Side-chain substitutions in a nanobody directed at a sponge OB-fold protein

The target is the RecQ-mediated genome instability protein 1 C-terminal OB-fold domain-containing protein of Amphimedon queenslandica.

Target sequence: MLISINELKSLLRTHKAPPTVYVKATILRLNGSLSPDRGVWYLQVTIADGTGEMPAVLGNAPLEILIGINARGFYSVPRTQGEEGLRKCKEILSRLHCVMELTITNEPTITRLLDV

Starting nanobody (both chains are numbered sequentially): QVQLVESGGGLVQAGGSLRLSCAASGSTSSFLDTGWYRQAPGKQRELVATIDSDGITNYADSVKGRFTISRDNAKNTVYLQMNSLKPEDTAVYYCRHWGLKRNTLSMYWGQGTQVTVSS

This is the structural model for those sequences.
Amino acid sequence: MLISINELKSLLRTHKAPPTVYVKATILRLNGSLSPDRGVWYLQVTIADGTGEMPAVLGNAPLEILIGINARGFYSVPRTQGEEGLRKCKEILSRLHCVMELTITNEPTITRLLDV
Amino acid sequence: QVQLVESGGGLVQAGGSLRLSCAASGSTSSFLDTGWYRQAPGKQRELVATIDSDGITNYADSVKGRFTISRDNAKNTVYLQMNSLKPEDTAVYYCRHWGLKRNTLSMYWGQGTQVTVSS
Repeated sequence: MLISINELKSLLRTHKAPPTVYVKATILRLNGSLSPDRGVWYLQVTIADGTGEMPAVLGNAPLEILIGINARGFYSVPRTQGEEGLRKCKEILSRLHCVMELTITNEPTITRLLDV
Repeated sequence: QVQLVESGGGLVQAGGSLRLSCAASGSTSSFLDTGWYRQAPGKQRELVATIDSDGITNYADSVKGRFTISRDNAKNTVYLQMNSLKPEDTAVYYCRHWGLKRNTLSMYWGQGTQVTVSS
């Protein structure tokens, strides 16, 4: 179900959000930083569309795709490859405007980025 | 921790010029790029100009030929020269910095500086 951020926030307030929703949005800001040191990719973000903004977590699976390296193996690749993966991820996040699959749990989590 | 401070905003008549500065202070990150964005009341924040670590620039169509982004690496400062200003350029202008240090990617925003262009 593809909805606006404003509609999703309303569904969350009333406890009516389905387990999975889709929003078309950008990444407005990072509420944390992105590091391999946890052994899993995890990034708190604010996503936005024309109707509003909301916090979400950019999950491990989409980040592995953007970076091209899983977090556990990050220090096993050459340093320049790791840095290039993070630079490519930054390039994509900077211009990202796509449909995002959100899994609704305790924190809305972006589990897929479509047409990236 | 990096802190960005914008300055140089103010009130100017249409056709005038302003130069904005974005000075970075604190623990420095590896500089990847810096951008200027603007937000008018009731509108979404929009890209104005970017400059990357190689000095490659990009501009929104609405400001091409009037605005110039530049960087002084010695001062850790990025500038936005705004010429031939129009009332439509009225907005809060923000700088944004992407940094990469110790395999950690971060994004920083400044607090913003108001630009008001009167007719």

All structures and binding effects described here come from computation rather than measurement.

(1) The first variant changes the nanobody's CDR1 by L to R at position 32, and its CDR3 by T to N at 104, L to A at 105 and S to N at 106. Predicted affinity is far lower, leaving the starting design as the incumbent. The variant cannot be placed reliably on the target. Originally, L32 rests against target R87 and K90, while L105 contacts target L34 and K90. Lost packing and charge repulsion at R32 are both plausible causes.

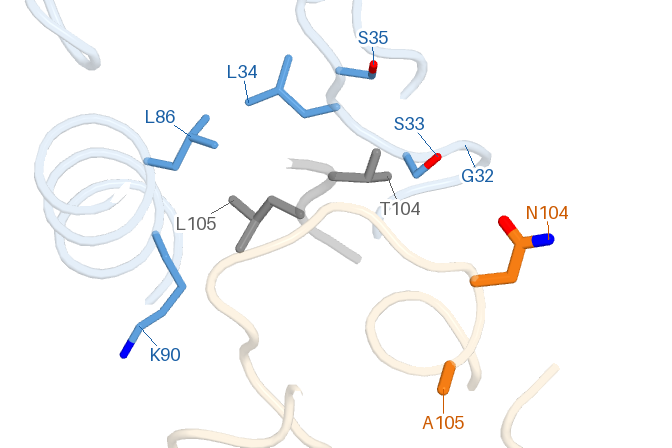
L to A at 105 and T to N at 104, overlaid on the earlier pose near target L34, S35 and K90, with old side chains gray, new ones orange and target residues blue. In every panel, a dashed line is a polar contact in that particular model; some don't hold up in repeat predictions, and the text doesn't count them.

(2) Substituting L to V at position 100, in CDR3, lowers predicted affinity sharply. The leucine lies against L86 on a target helix, whereas valine yields no dependable binding mode. The shorter, beta-branched side chain may fail to reach this surface.

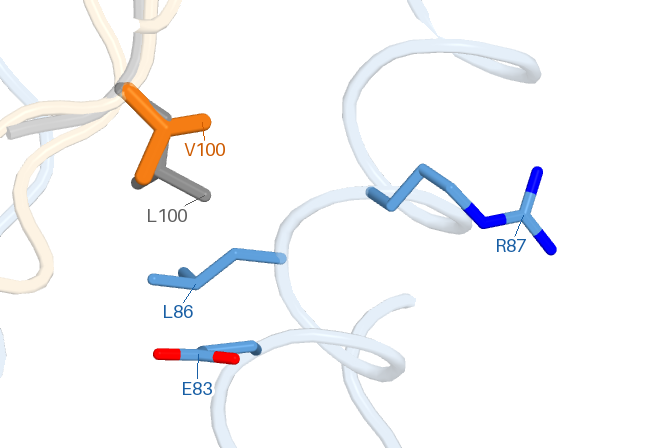
L to V at 100, beside target E83, L86 and R87.

(3) With T to Y at position 104, predicted affinity is lower. Threonine touches S35 in a target loop. Tyrosine keeps that contact, reaches target S33 and hydrogen-bonds to target D37, while framework R45 meets target L28. These added contacts do not explain the decline.

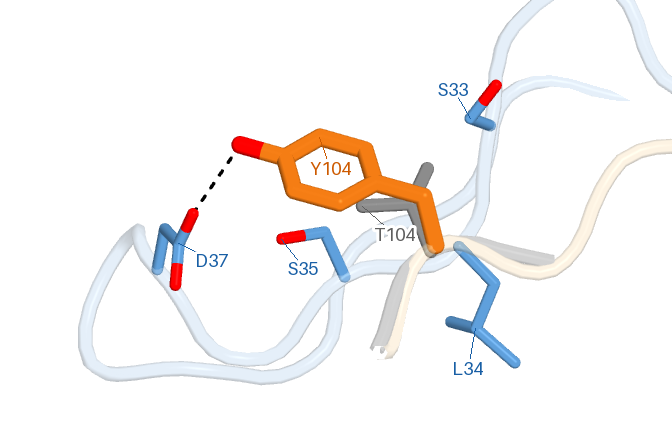
T to Y at 104, with target S33, S35 and D37.

(4) Combining L to V at position 32, D to Q at 33 and T to Y at 104 gives much lower predicted affinity. No convincing complex emerges. Neutral glutamine cannot preserve the salt bridge from nanobody D33 to target K90, which may compound the cost of the tyrosine, though the shorter valine could also contribute.

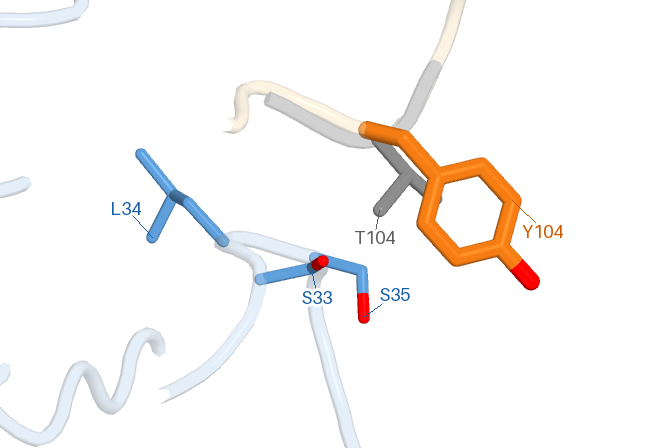
T to Y at 104, near target S33, L34 and S35.

(5) For L to F at position 105, predicted affinity is far lower. The incumbent's leucine packs against target L34 and K90, and its main chain hydrogen-bonds to that of L34. The variant's placement is uncertain, but a rigid aromatic ring may fit this site poorly and disturb the backbone pairing.

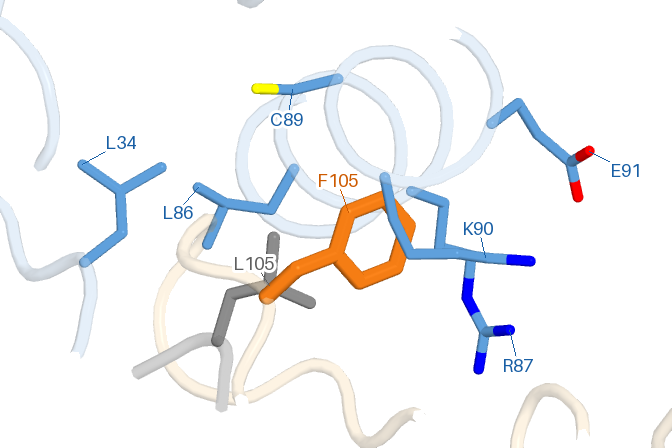
L to F at 105, overlaid on the earlier pose near target L34, L86 and K90.

(6) D to E at position 33, in CDR1, raises predicted affinity, and this variant becomes the incumbent. Glutamate retains the salt bridge to target K90 and now also packs against that lysine. Its extra methylene probably allows a closer fit to the helix while preserving the complementary charge.

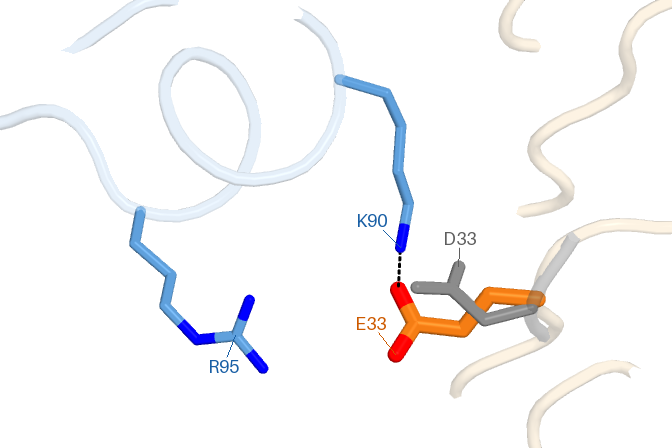
D to E at 33, with target K90 and R95.

(7) This variant carries T to I at position 57 in CDR2, with K to R at 101 and N to L at 103 in CDR3. Predicted affinity is higher, and all three are carried forward. Positions 57 and 101 make no persistent target contact before or after. Where N103 touched target F74, L103 lies against F74, Y75, R79, G82 and E83, and nanobody L100 gains target R87. Nonpolar packing on this partly aromatic patch is a likely explanation, although the leucine is not introduced alone.

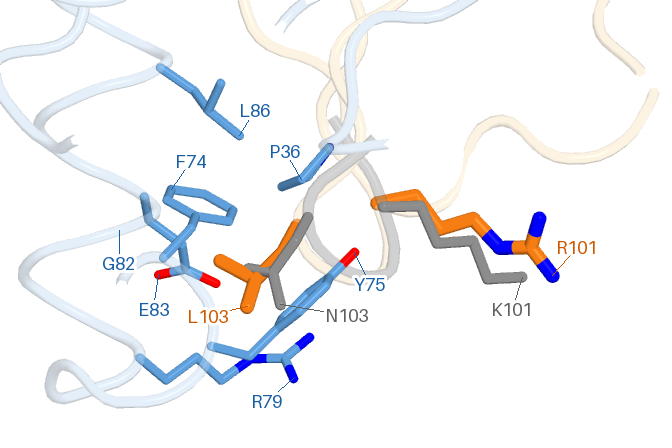
N to L at 103 and K to R at 101, with target F74, Y75, R79 and E83.

(8) After T to I at position 28, in CDR1, predicted affinity is lower than the incumbent's. Neither residue engages the target consistently, so the contacts offer no explanation.

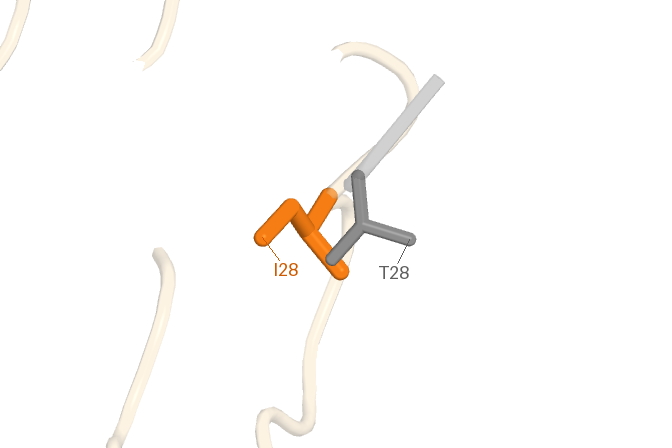
T to I at 28, with no target residue near enough to draw.

(9) L to H at position 103 lowers predicted affinity. Histidine keeps target F74 and Y75 and adds P36, but gives up R79, G82 and E83. Nanobody L100 also loses target E83 and R87, although W98 gains a hydrogen bond to target S94. The flat, polar ring seems less able than leucine to seat CDR3 against the helical surface.

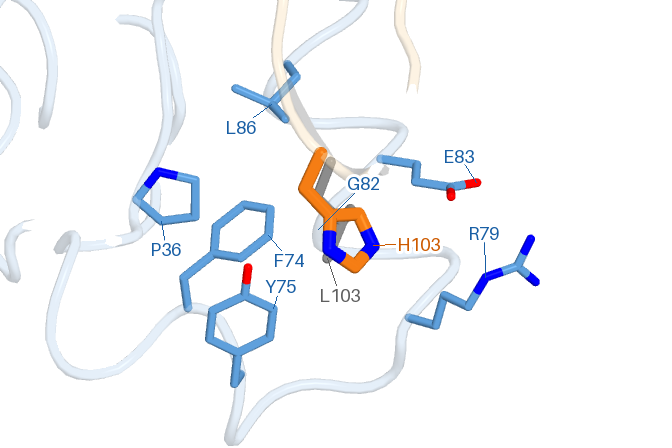
L to H at 103, among target P36, F74, Y75 and E83.

(10) S to G at position 30, in CDR1, leaves predicted affinity about the same, and the incumbent stands. Neither residue has a lasting target contact, and the loss of packing between nanobody R96 and target S94 has no evident cost.

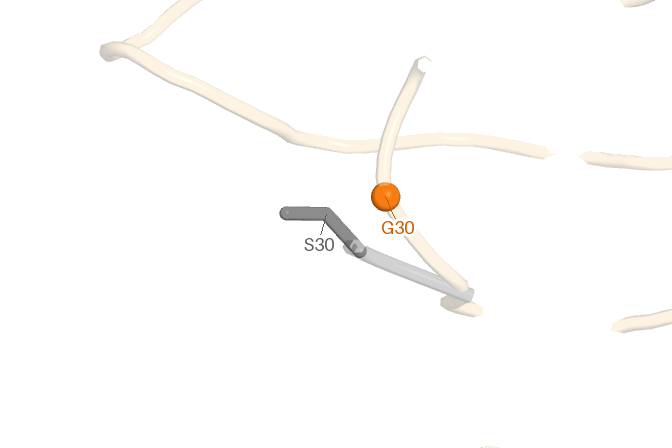
S to G at 30, with no target residue in drawing range.

(11) Four CDR3 substitutions come together: L to N at position 100, L to M at 103, L to M at 105 and S to D at 106. Predicted affinity is much lower. No reliable arrangement is found to compare with the incumbent, in which all three leucines pack against the target. Polar asparagine may be a poor partner for target L86, but its effect cannot be separated from the others.

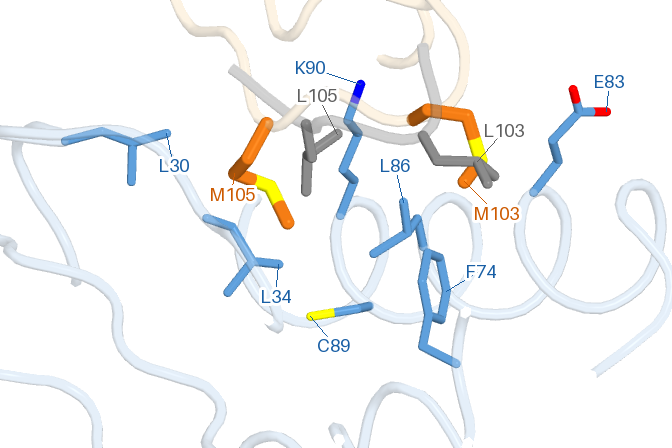
L to M at both 103 and 105, with target L34, F74, E83 and K90.

(12) With L to Y at position 100, L to W at 103, T to P at 104 and L to S at 105, predicted affinity is far lower. The new contacts are unresolved. Large rings could crowd the helical surface that the leucines occupied, serine offers little packing against target L34, and proline may distort the adjacent backbone pairing.

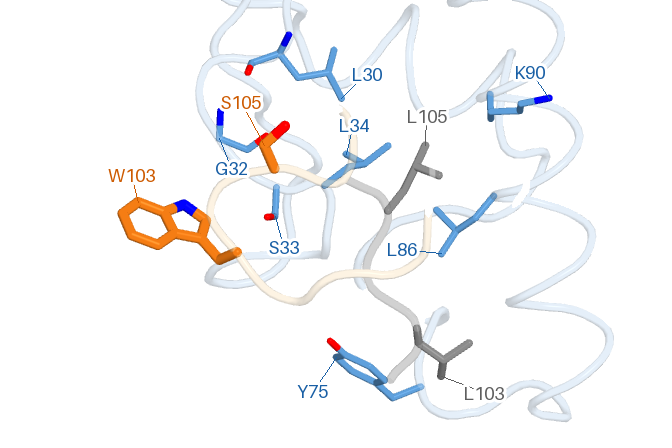
L to W at 103 and L to S at 105, overlaid on the earlier pose near target L34, Y75 and K90.

(13) Predicted affinity is essentially unchanged by G to D at position 55, in CDR2, and the substitution is not adopted. Neither residue settles against the target, which may be why the added charge is tolerated.

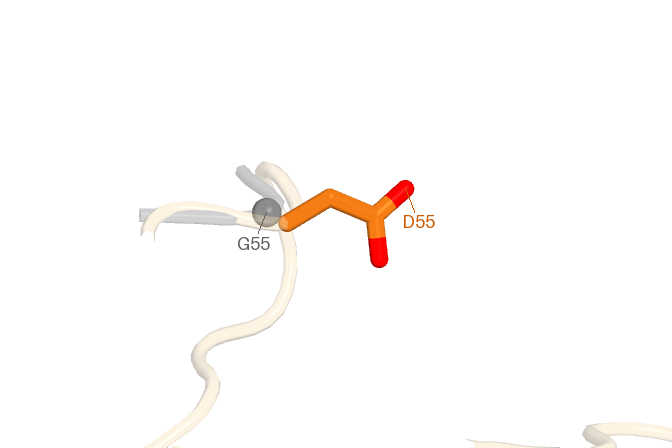
G to D at 55, with no target residue close enough to show.

(14) The next variant joins S to G at position 30, T to S at 34 (both in CDR1), G to D at 55 and T to R at 104. Its predicted affinity is higher, making it the incumbent. Of these positions, only 104 contacts the target steadily: arginine keeps threonine's packing on target S35, adds a hydrogen bond to it and reaches target S33. Framework R45 also meets target L28. A long hydrogen-bond donor plausibly suits this polar loop, and the substitutions at 30 and 55 are neutral alone. However, arginine's effect is not isolated, and tyrosine gained similar contacts without benefit.

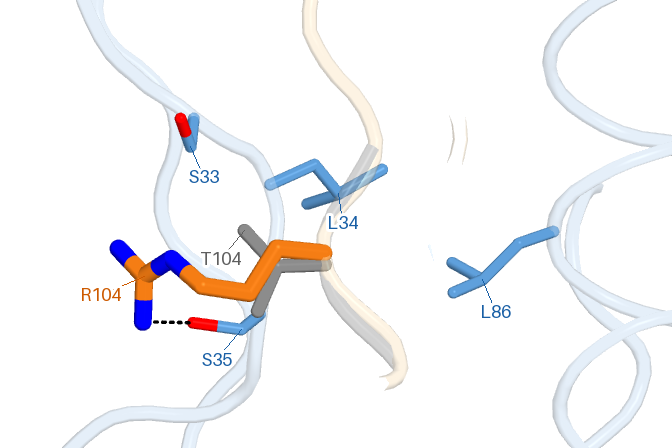
T to R at 104, beside target S33, L34 and S35.

(15) R to N at position 96, W to L at 98, L to D at 100 and L to E at 105, all in CDR3, give far lower predicted affinity. The complex cannot be modelled with confidence. In the incumbent, R96 hydrogen-bonds to the backbone of target S94, and W98 covers target L30, K90 and S94. Shrinking both while placing carboxylates near target L86 and L34 probably undermines much of the interface.

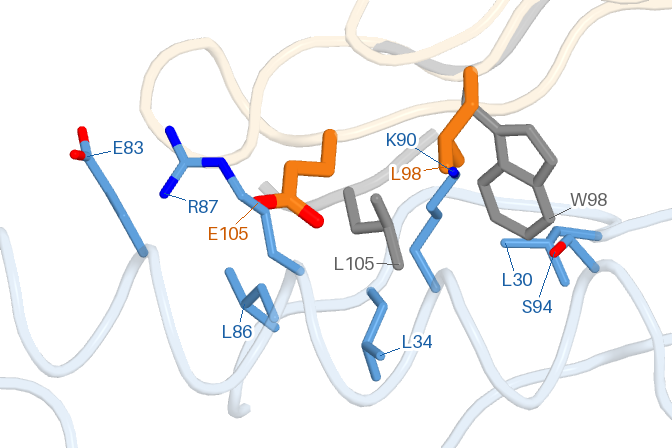
L to E at 105 and W to L at 98, overlaid on the earlier pose near target L30, L34, K90 and S94.

(16) Taken together, R to K at position 96, L to I at 103, R to K at 104 and S to I at 106 lower predicted affinity greatly. No clear binding geometry results. Isoleucine lacks the hydroxyl of S106, a residue that hydrogen-bonds to target S33 in the incumbent, and the lysines may not reproduce the arginines' bonds to target S94 and S35. Even a mostly conservative set can evidently be costly.

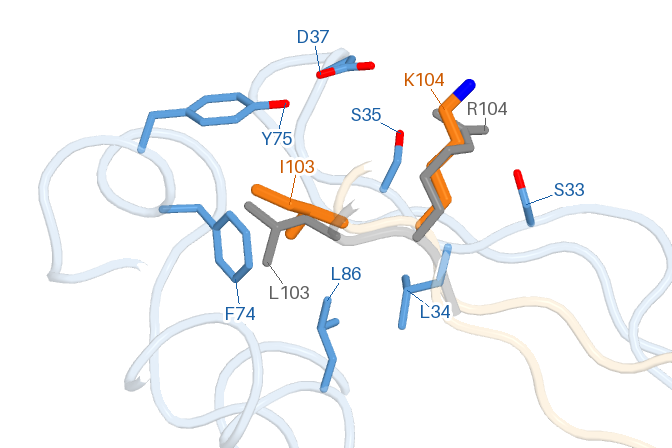
L to I at 103 and R to K at 104, with target S33, S35, F74 and Y75.

(17) For E to D at position 33, R to K at 96, R to Q at 104 and L to E at 105, predicted affinity is much lower. The variant's position on the target is undetermined. Aspartate reverses an earlier gain at target K90, and glutamate at 105 brings charge to a site where leucine packed against target L34. Both probably contribute.

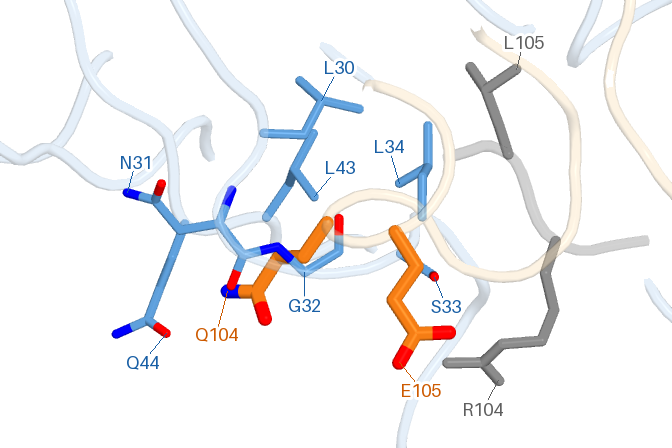
L to E at 105 and R to Q at 104, overlaid on the earlier pose near target L30, S33 and L34.

The best design is variant 14, whose predicted affinity is far higher than that of the start. It carries the substituted residues G30, E33, S34, D55, I57, R101, L103 and R104.

Final sequence: QVQLVESGGGLVQAGGSLRLSCAASGSTSGFLESGWYRQAPGKQRELVATIDSDDIINYADSVKGRFTISRDNAKNTVYLQMNSLKPEDTAVYYCRHWGLRRLRLSMYWGQGTQVTVSS

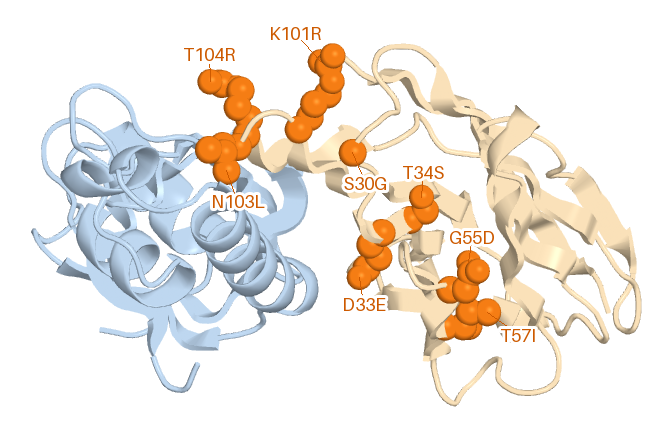
The final complex, with the target pale blue, the nanobody pale orange and side chains that differ from the start as orange spheres.

The predictions favor a binder whose CDR3 presents leucines at 100, against target E83, L86 and R87; at 103, against the patch around target F74 and Y75; and at 105, where packing accompanies a backbone bond to target L34. Target K90 is best met by glutamate at 33, alongside packing from nanobody L32 and W98. In the best design, polar R96, R104 and S106 hydrogen-bond to target S94, S35 and S33 respectively, while M107 and framework Q44, R45 and W109 extend the interface around target L28 and D49, though their individual contributions are untested.

The predictions disfavor valine at 100, histidine at 103, tyrosine at 104, phenylalanine at 105 and, for unclear reasons, isoleucine at 28. They also weigh against combinations that put polar or charged side chains at 100 or 105. This surface appears to want closely fitted aliphatic packing, supported by an acid long enough to lie against target K90.